Changing the loops of a nanobody against a DUF4265 protein

The target was a DUF4265 domain-containing protein from Caldilineae.

Target sequence: MSANAPENVHFKLTDDLWEAMAPLEGAAVTSLVIWDSSLVDESLEGPITDETRVYVDFELYLEDHILLELYGAAVLPDENSEALVGLDAIGEALSALAAEGAVIQEICADQEEGMVLVLTSESGASLFVAVTAWLQTTWDTLPEDEL

Starting nanobody, numbered sequentially along its chain: QVQLVESGGGLVQAGDSLRLSCAASGRTFSGIYMGWFRQALGKEREFVAVINWSGGDTYYTDSVKGRFTISRDNAKNTVYLQMNSLKPEDTAVYYCARDGGWVITPDGIRPLFGYWGQGTQVTVSS

Predicted structure:
């Protein structure tokens, strides 16, 4: 996985882009990988550790071989809450969601037109993913089938 | 920004011990998982050992269990591989690695190693 974001990423969820992405609502998440953030540099105020990180990059492997790459994403347990801090907290929340089958419930824009994904599970638990930038592409191979 | 520097390799005889060190530095120098891999001439790189942040969980490939011990000194940002009872088949370049990505599973996260050192040679003569 590259440490740098592709040059053609989206930063704003315009009405036209939302209409193009809206069919992804309801899509099942087949696999999910997070990476050190390539786009958001949290280190300006001091060292960033696994215990202090807020932003990660996502690879969201969706059904029908669709891949959403999210860059500089923060994970919130509630729409108006603070973002989770630390890899353990982020990983635990995402693992709990994955255990029950995650789907994209909603794709919406925040006040700055940034994308927010609402991920939900069969039990109705939700996580909000606030995204700095993203790109839709395709996947051929799932990460858990490697090694 | 992340740098991993291995040291402690060398030429030894079968039955000897060596201790490898890996010093980590850079912006994100603390990871959940650090590990050791090795690559013998003409072979694919293989997993040797991994340790998590707390140092409580370690995992080893079968061929080194009971002989090798991975440990971590978080104050020094250093991971170690104590290699005892070395055999000629342990001859390889040993690489330190740190996670940079994580597969999300229902049981937790599984590391994807994204940062690698330059390697240190270990040669075990019979």
């Amino acid at each position: 996985m590259s440490a740098n974001a592709p040059e053609n990423v989206h930063f704003k969820l315009t009405d036209d882009l939302w209409e193009a992405m809206a069919p992804l609502e309801g899509a099942a998440v087949t696999s999910l990988v997070i990476w050190d953030s390539s786009l958001v540099d949290e280190s300006l105020e001091g060292p960033i550790t696994d215990e202090t990180r807020v932003y990660v990059d996502f690879e969201l492997y969706l059904e029908d071989h669709i891949l959403l790459e999210l860059y500089g994403a923060a994970v919130l347990p509630d729409e108006n809450s603070e973002a989770l801090v630390g890899l353990d907290a982020i990983g635990e929340a995402l693992s709990a969601l994955a255990a029950e089958g995650a789907v994209i419930q909603e794709i919406c824009a925040d006040q700055e037109e940034g994308m927010v994904l609402v991920l939900t599970s069969e039990s109705g638990a939700s996580l909000f993913v606030a995204v700095t930038a993203w790109l839709q592409t395709t996947w051929d191979t799932l990460p858990e089938d490697e090694l | 920004q992340v740098q991993l520097v291995e040291s402690g390799g060398g030429l030894v005889q079968a039955g000897d011990s060596l201790r490898l060190s890996c010093a980590a530095s850079g912006r994100t120098f603390s990871g959940i998982y650090m590990g050791w891999f090795r690559q013998a001439l003409g072979k694919e790189r293989e997993f040797v050992a991994v340790i998590n942040w707390s140092g409580g969980d370690t995992y080893y490939t079968d061929s080194v269990k009971g002989r090798f011990t991975i440990s971590r000194d978080n104050a020094k940002n250093t991971v170690y591989l104590q290699m005892n009872s070395l055999k000629p088949e342990d001859t390889a370049v040993y690489y330190c690695a740190r996670d940079g990505g994580w597969v999300i599973t229902p049981d937790g996260i599984r590391p994807l190693f994204g940062y690698w050192g330059q390697g240190t040679q270990v040669t075990v003569s019979s």

All structures and outcomes were computed, and none was measured by experiment.

The first trial made p.Gly101Tyr and p.Ile104Ala in the binder's CDR3 loop. Gly101 had grazed target Ile34 and Trp35, while Ile104 had paired its backbone with target Leu32 and nestled among Leu32, Ile34, Leu94 and Ser95. The changes amounted to a large predicted loss for binding and were discarded. No reliable pose emerged, but alanine may have left a hydrophobic gap between the target's strand and helix, and tyrosine may have been crowded.

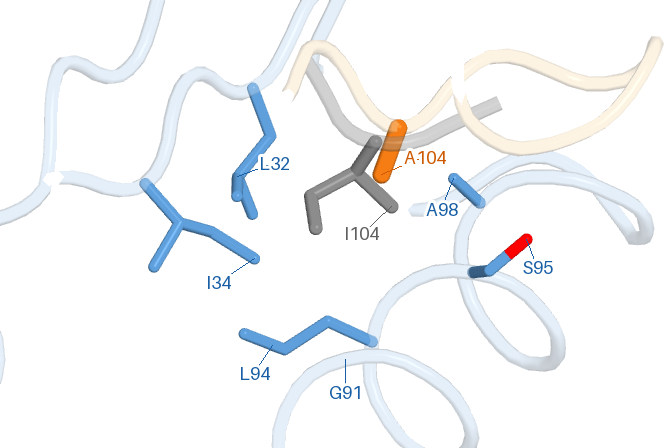
The p.Ile104Ala change is shown with the old side chain gray, the new one orange and target residues, including Leu32, Ile34 and Leu94, blue. The close-ups each come from a single predicted structure, whose polar contacts are dashed; only those that persist from model to model count as bonds in the text.

The second trial combined p.Trp102Tyr and p.Leu112Pro in CDR3. Trp102 had paired its backbone with target Ile34 and touched target Trp35 and Leu87; Leu112 had covered target Val33 and Trp35. After these changes, predicted affinity fell far below that of the starting design, which remained the current lead. The complex could not be modelled confidently. Proline might have distorted the loop, although the two effects were not separated.

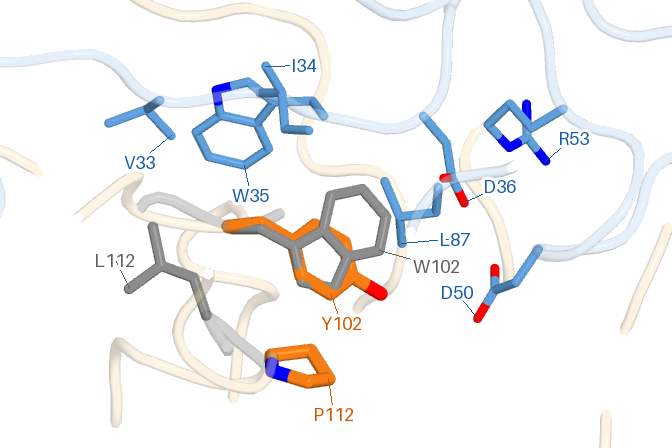
The p.Trp102Tyr and p.Leu112Pro changes appear with target Val33, Ile34, Trp35 and Leu87.

The third trial made p.Thr105Val and p.Pro106Leu, where CDR3 met a target helix. The Thr105 backbone had hydrogen-bonded to target Ser95, and Pro106 had rested on target Ala99. The predicted direction for binding was downward, and the pair was dropped. With no dependable pose, a disturbed turn was only a possible explanation.

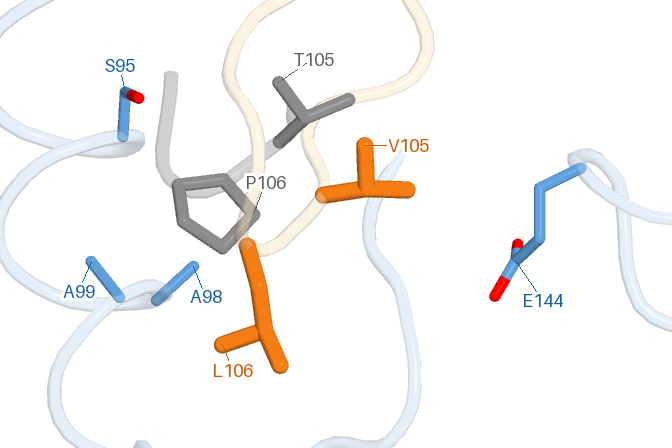
The p.Thr105Val and p.Pro106Leu changes appear with target Ser95, Ala98 and Ala99.

The fourth trial paired p.Ser30Arg in CDR1 with p.Val103Leu in CDR3. Ser30 had brushed target Asp50, and Val103 had brushed target Leu32, Val33, Pro143 and Glu144. The pair was essentially neutral for predicted binding and was not kept. In a shifted pose, Leu103 lay against target Pro143 and Glu144, but binder Arg98 lost its salt bridge to target Asp50, perhaps cancelling the benefit.

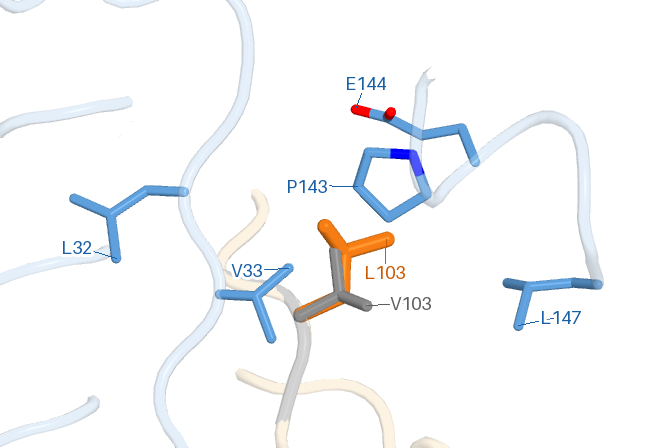
The p.Val103Leu change appears with target Val33, Pro143 and Glu144.

The fifth trial made p.Phe29Ser in CDR1 and p.Gly100Asn in CDR3. Phe29 had lacked a steady contact, and Gly100 had paired its backbone with target Asp36. After these changes, the binder gained predicted affinity and became the current lead. Asn100 kept the backbone bond and added a side chain against target Trp35, while Ser29 only skimmed target Ile48. Covering the aromatic ring may have helped, though neither change was tested alone.

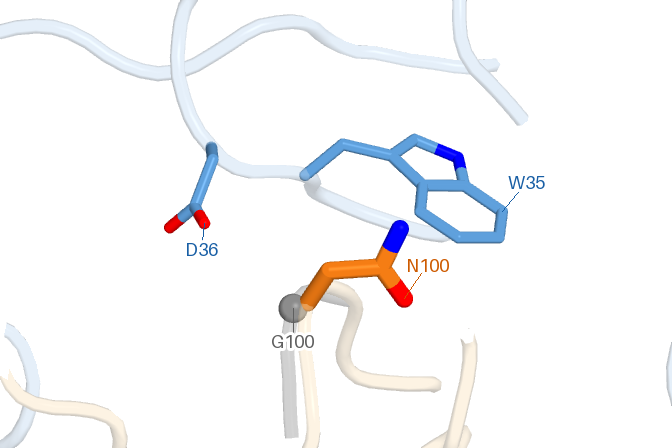
The p.Gly100Asn change appears with target Trp35 and Asp36.

The sixth trial combined p.Ile32Ser in CDR1 with p.Val103Arg. Ile32 had touched target Leu87 and bonded through its backbone to target Asp50; Val103 had only grazed target Leu32, Val33 and Pro143. Predicted binding moved upward, and both changes were carried forward. Ser32 kept the bond, and Arg103 stretched along target Val33 and Pro143 to form a salt bridge with target Asp145. Its long, positively charged side chain probably suited the target's acidic tail. Binder Phe47 and Val50 also gained contact with target Leu147.

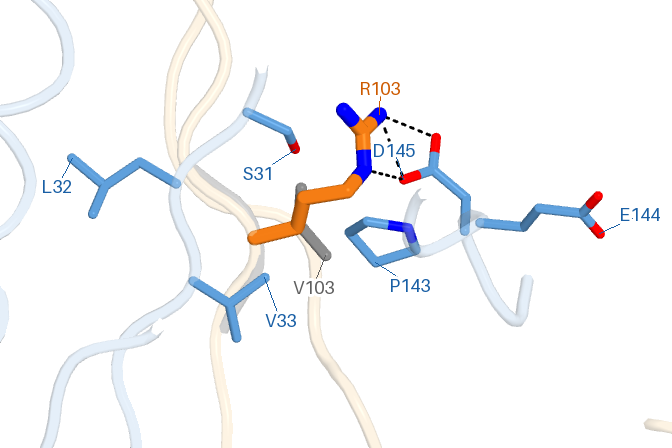
The p.Val103Arg change appears with target Val33, Pro143 and Asp145.

The seventh trial made p.Ile104Phe and p.Leu112Val. Ile104 had occupied the groove between target Leu32, Ile34 and Leu94, and Leu112 had touched target Val33, Trp35 and Glu146. This was a large loss for computed binding, so the current lead stood. Phe104 additionally reached target Gly91, but the neighbouring binder turn lost its hold on target Ser95 and Ala99. Val112 retained only target Trp35. The ring probably pushed the turn away, while valine seemed too short.

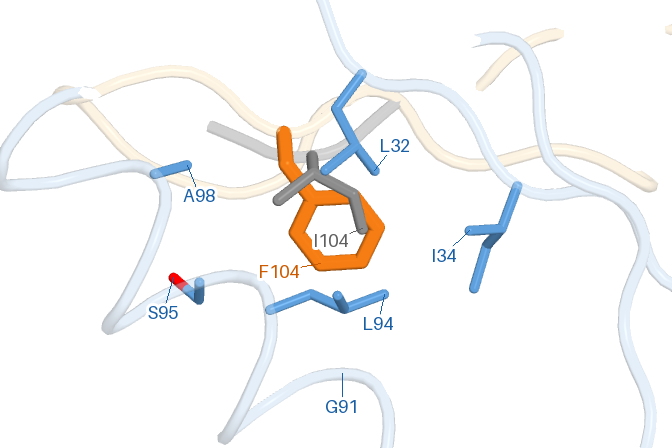
The p.Ile104Phe change appears with target Leu32, Ile34, Gly91, Leu94 and Ser95.

The eighth trial made p.Arg27Asn and p.Gly31His in CDR1. Arg27 had lightly touched the target loop around Ile48, and Gly31 had skimmed target Asp50. Afterwards, predicted affinity was about level with the current lead, which was retained. His31 met target Asp50 and Glu51 and hydrogen-bonded to target Asp88, but these added contacts brought no evident advantage.

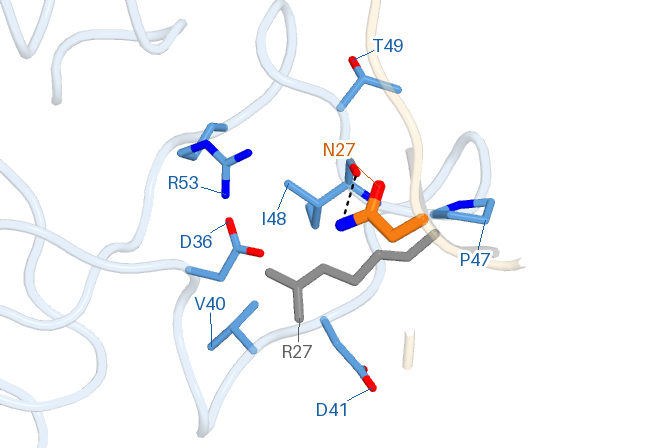
The p.Arg27Asn change appears with target Asp41, Pro47, Ile48 and Thr49.

The ninth trial combined p.Asp99Asn, p.Trp102Tyr and p.Ile109Leu in CDR3. Asp99 had lacked a steady partner, Trp102 had lain against target Ile34, Trp35, Asp36 and Leu87, and Ile109 against target Leu87 and Gly91. The direction of predicted binding was upward, making this the current lead. Tyr102 kept the backbone pairing and hydrogen-bonded to target Asp88, while Leu109 settled on target Gly91 and Glu92. Asn99 remained without a partner, but removing a negative charge may have suited this acidic target. Tyrosine's acceptance here cast suspicion on the proline in the second trial, although the backgrounds differed.

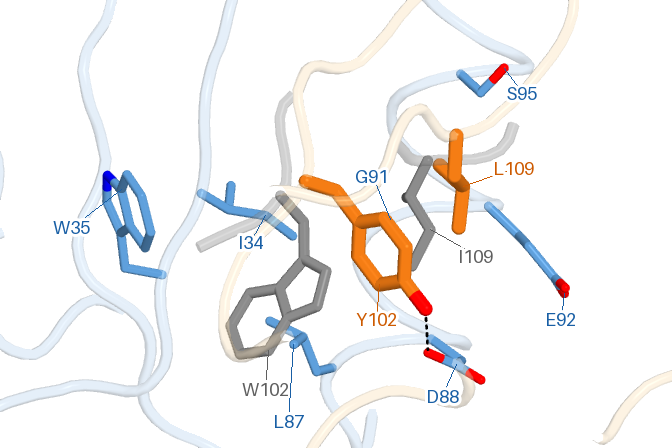
The p.Trp102Tyr and p.Ile109Leu changes appear with target Ile34, Leu87, Asp88, Gly91 and Glu92.

The tenth trial made p.Pro106Leu and p.Phe113Ile in CDR3. Pro106 had rested on target Ala98 and Ala99; Phe113 had touched target Leu147 and bonded through its backbone to target Glu146. The pair represented a heavy loss for modelled binding and was discarded. Leu106 lost target Ala98, Ile113 lost target Leu147, and the binder's bonds to target Asp88 disappeared. Proline's rigidity, the aromatic ring's broad surface or both may have been needed.

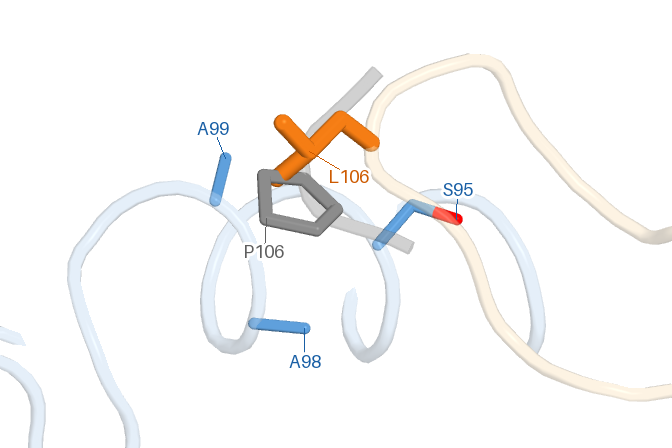
The p.Pro106Leu change appears with target Ser95, Ala98 and Ala99.

The eleventh trial paired p.Gly31Ser with p.Leu109Tyr. Gly31 had grazed target Leu87 and Asp88, and Leu109 had sat on target Gly91 and Glu92. After these changes, expected affinity fell below the current lead's, and neither was kept. Tyr109 lay on target Glu92 and Ser95, while binder Thr105 and Pro106 lost their grip on that helix. The bulkier ring may have displaced the turn.

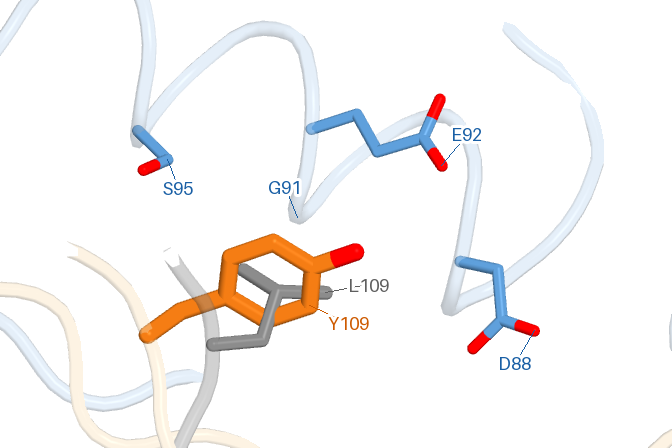
The p.Leu109Tyr change appears with target Gly91, Glu92 and Ser95.

The twelfth trial made p.Gly31Phe and p.Gly101Tyr. Both glycines had lightly touched target Leu87, with Gly101 also beside target Ile34 and Trp35. Predicted binding went sharply downward, and the current lead stood. Both rings met target Trp35, the pose shifted, and binder Asn100 lost its backbone pairing with target Asp36. There was probably too little room for this much bulk.

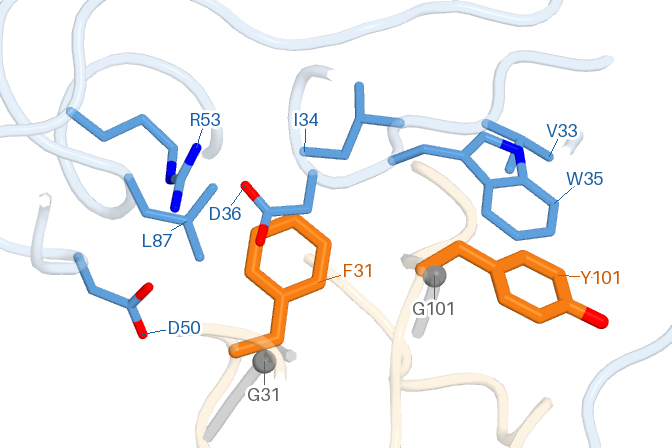
The p.Gly31Phe and p.Gly101Tyr changes appear with target Val33, Trp35, Asp36 and Leu87, with the old binder laid onto the new pose.

The thirteenth trial combined p.Asp107Glu and p.Phe113Trp in CDR3. Asp107 had brushed target Ser95, and Phe113 had leaned on target Leu147. The result was a large predicted loss for binding, and both were dropped. Glu107 found no steady partner, Trp113 touched target Glu146 without the former backbone bond, and the pose moved. Tryptophan may have been too large to seat the target's tail.

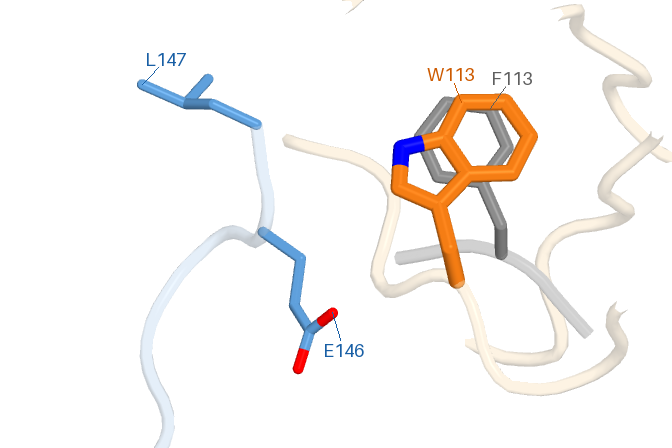
The p.Phe113Trp change appears with target Glu146 and Leu147.

The fourteenth trial made p.Arg103Lys and p.Pro111Gly in CDR3. Arg103 had engaged target Val33, Pro143 and Asp145, and Pro111 had touched target Leu147. After these changes, computed affinity dropped far below the current lead's, so neither was retained. Lys103 kept only target Val33, and Gly111 made no steady contact. Positive charge alone apparently did not secure the salt bridge, though glycine may also have loosened the loop.

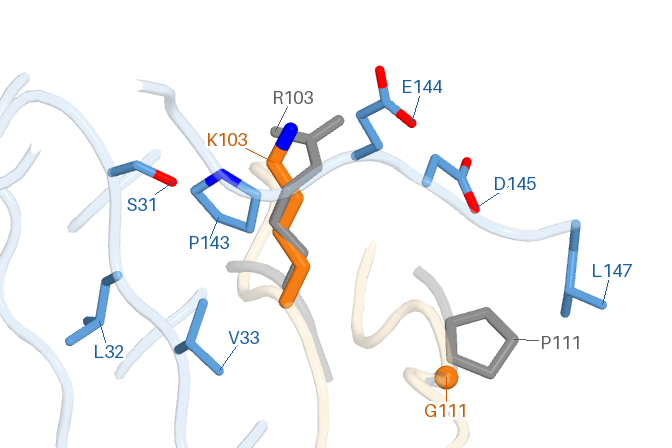
The p.Arg103Lys and p.Pro111Gly changes appear with target Val33, Pro143, Asp145 and Leu147.

The fifteenth trial paired p.Trp53Leu in CDR2 with p.Asn100Arg. Trp53 had lacked a steady contact, while Asn100 had lain against target Trp35 and Asp36. Predicted binding moved upward, giving a new current lead. Leu53 also lacked a partner, but Arg100 kept the old contacts and hydrogen-bonded to the backbone of target Met1. Binder Tyr33 and Tyr59 closed on target Leu147. Arginine's reach and a better enclosed tail may both have helped. The bonds to target Asp88 vanished, suggesting that they were dispensable.

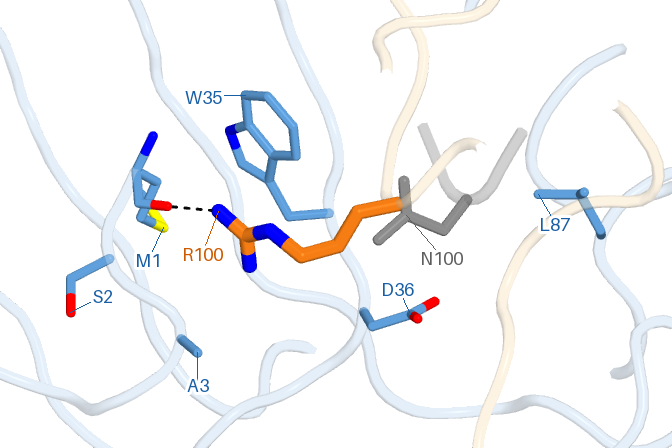
The p.Asn100Arg change appears with target Met1, Trp35 and Asp36.

The sixteenth trial made p.Arg100Asn and p.Pro111Leu. Arg100 had engaged target Met1, Trp35 and Asp36, and Pro111 had rested on target Leu147. This counted as a large loss for predicted binding, and the pair was discarded. The bonds to target Asp88 returned, but the bond to target Met1 went. Leu111 still touched target Leu147, whereas binder Tyr33 and Tyr59 no longer did, and binder Ile104 lost target Ile34. Shorter reach, an altered loop shape or both could have been responsible.

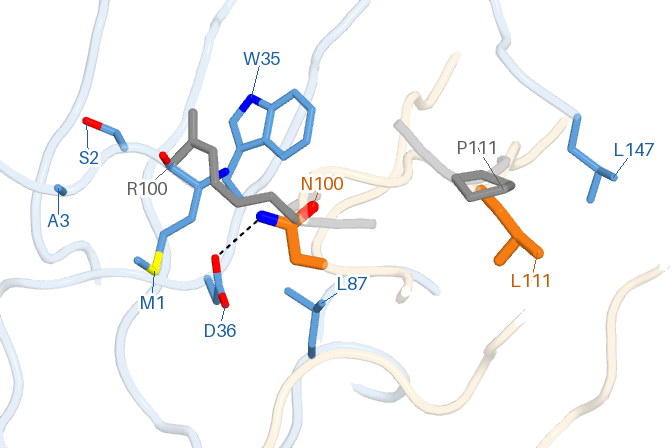
The p.Arg100Asn and p.Pro111Leu changes appear with target Met1, Trp35, Asp36 and Leu147.

The best design came from the fifteenth trial and was predicted to bind far better than the start, with a confidently modelled interface. It carried p.Phe29Ser, p.Ile32Ser, p.Trp53Leu, p.Asp99Asn, p.Gly100Arg, p.Trp102Tyr, p.Val103Arg and p.Ile109Leu.

Final sequence: QVQLVESGGGLVQAGDSLRLSCAASGRTSSGSYMGWFRQALGKEREFVAVINLSGGDTYYTDSVKGRFTISRDNAKNTVYLQMNSLKPEDTAVYYCARNRGYRITPDGLRPLFGYWGQGTQVTVSS

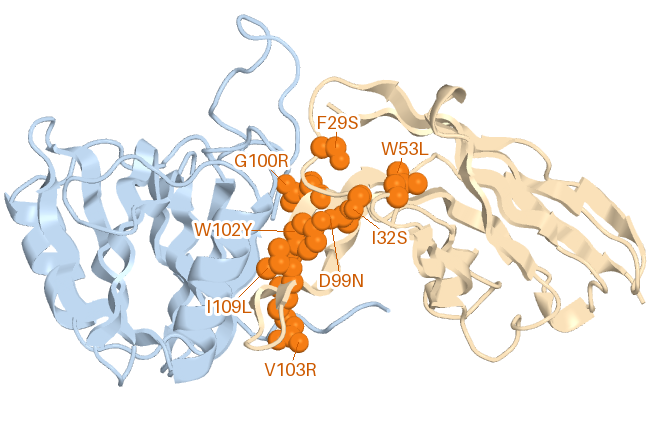
The final complex is shown with the target pale blue, the binder pale orange and the side chains that differ from the start as orange spheres.

The predictions favored a CDR3 whose backbone paired with target Asp36, Ile34 and Leu32 through binder positions 100, 102 and 104. Because changes came in groups, the side-chain preferences remained inferences. They pointed to arginine at 100 for reach and at 103 for target Asp145, an aromatic residue at 102 against target Leu87, and medium-sized aliphatic residues at 104, 109 and 112. They also favored enclosing target Leu147 with binder Tyr33, Phe47, Val50, Tyr59, Pro111 and Phe113. Changes to avoid in the binder were replacing the prolines at 106 and 111, putting tyrosine at 101 or 109, shortening Leu112, and making 104 or 113 either larger or smaller.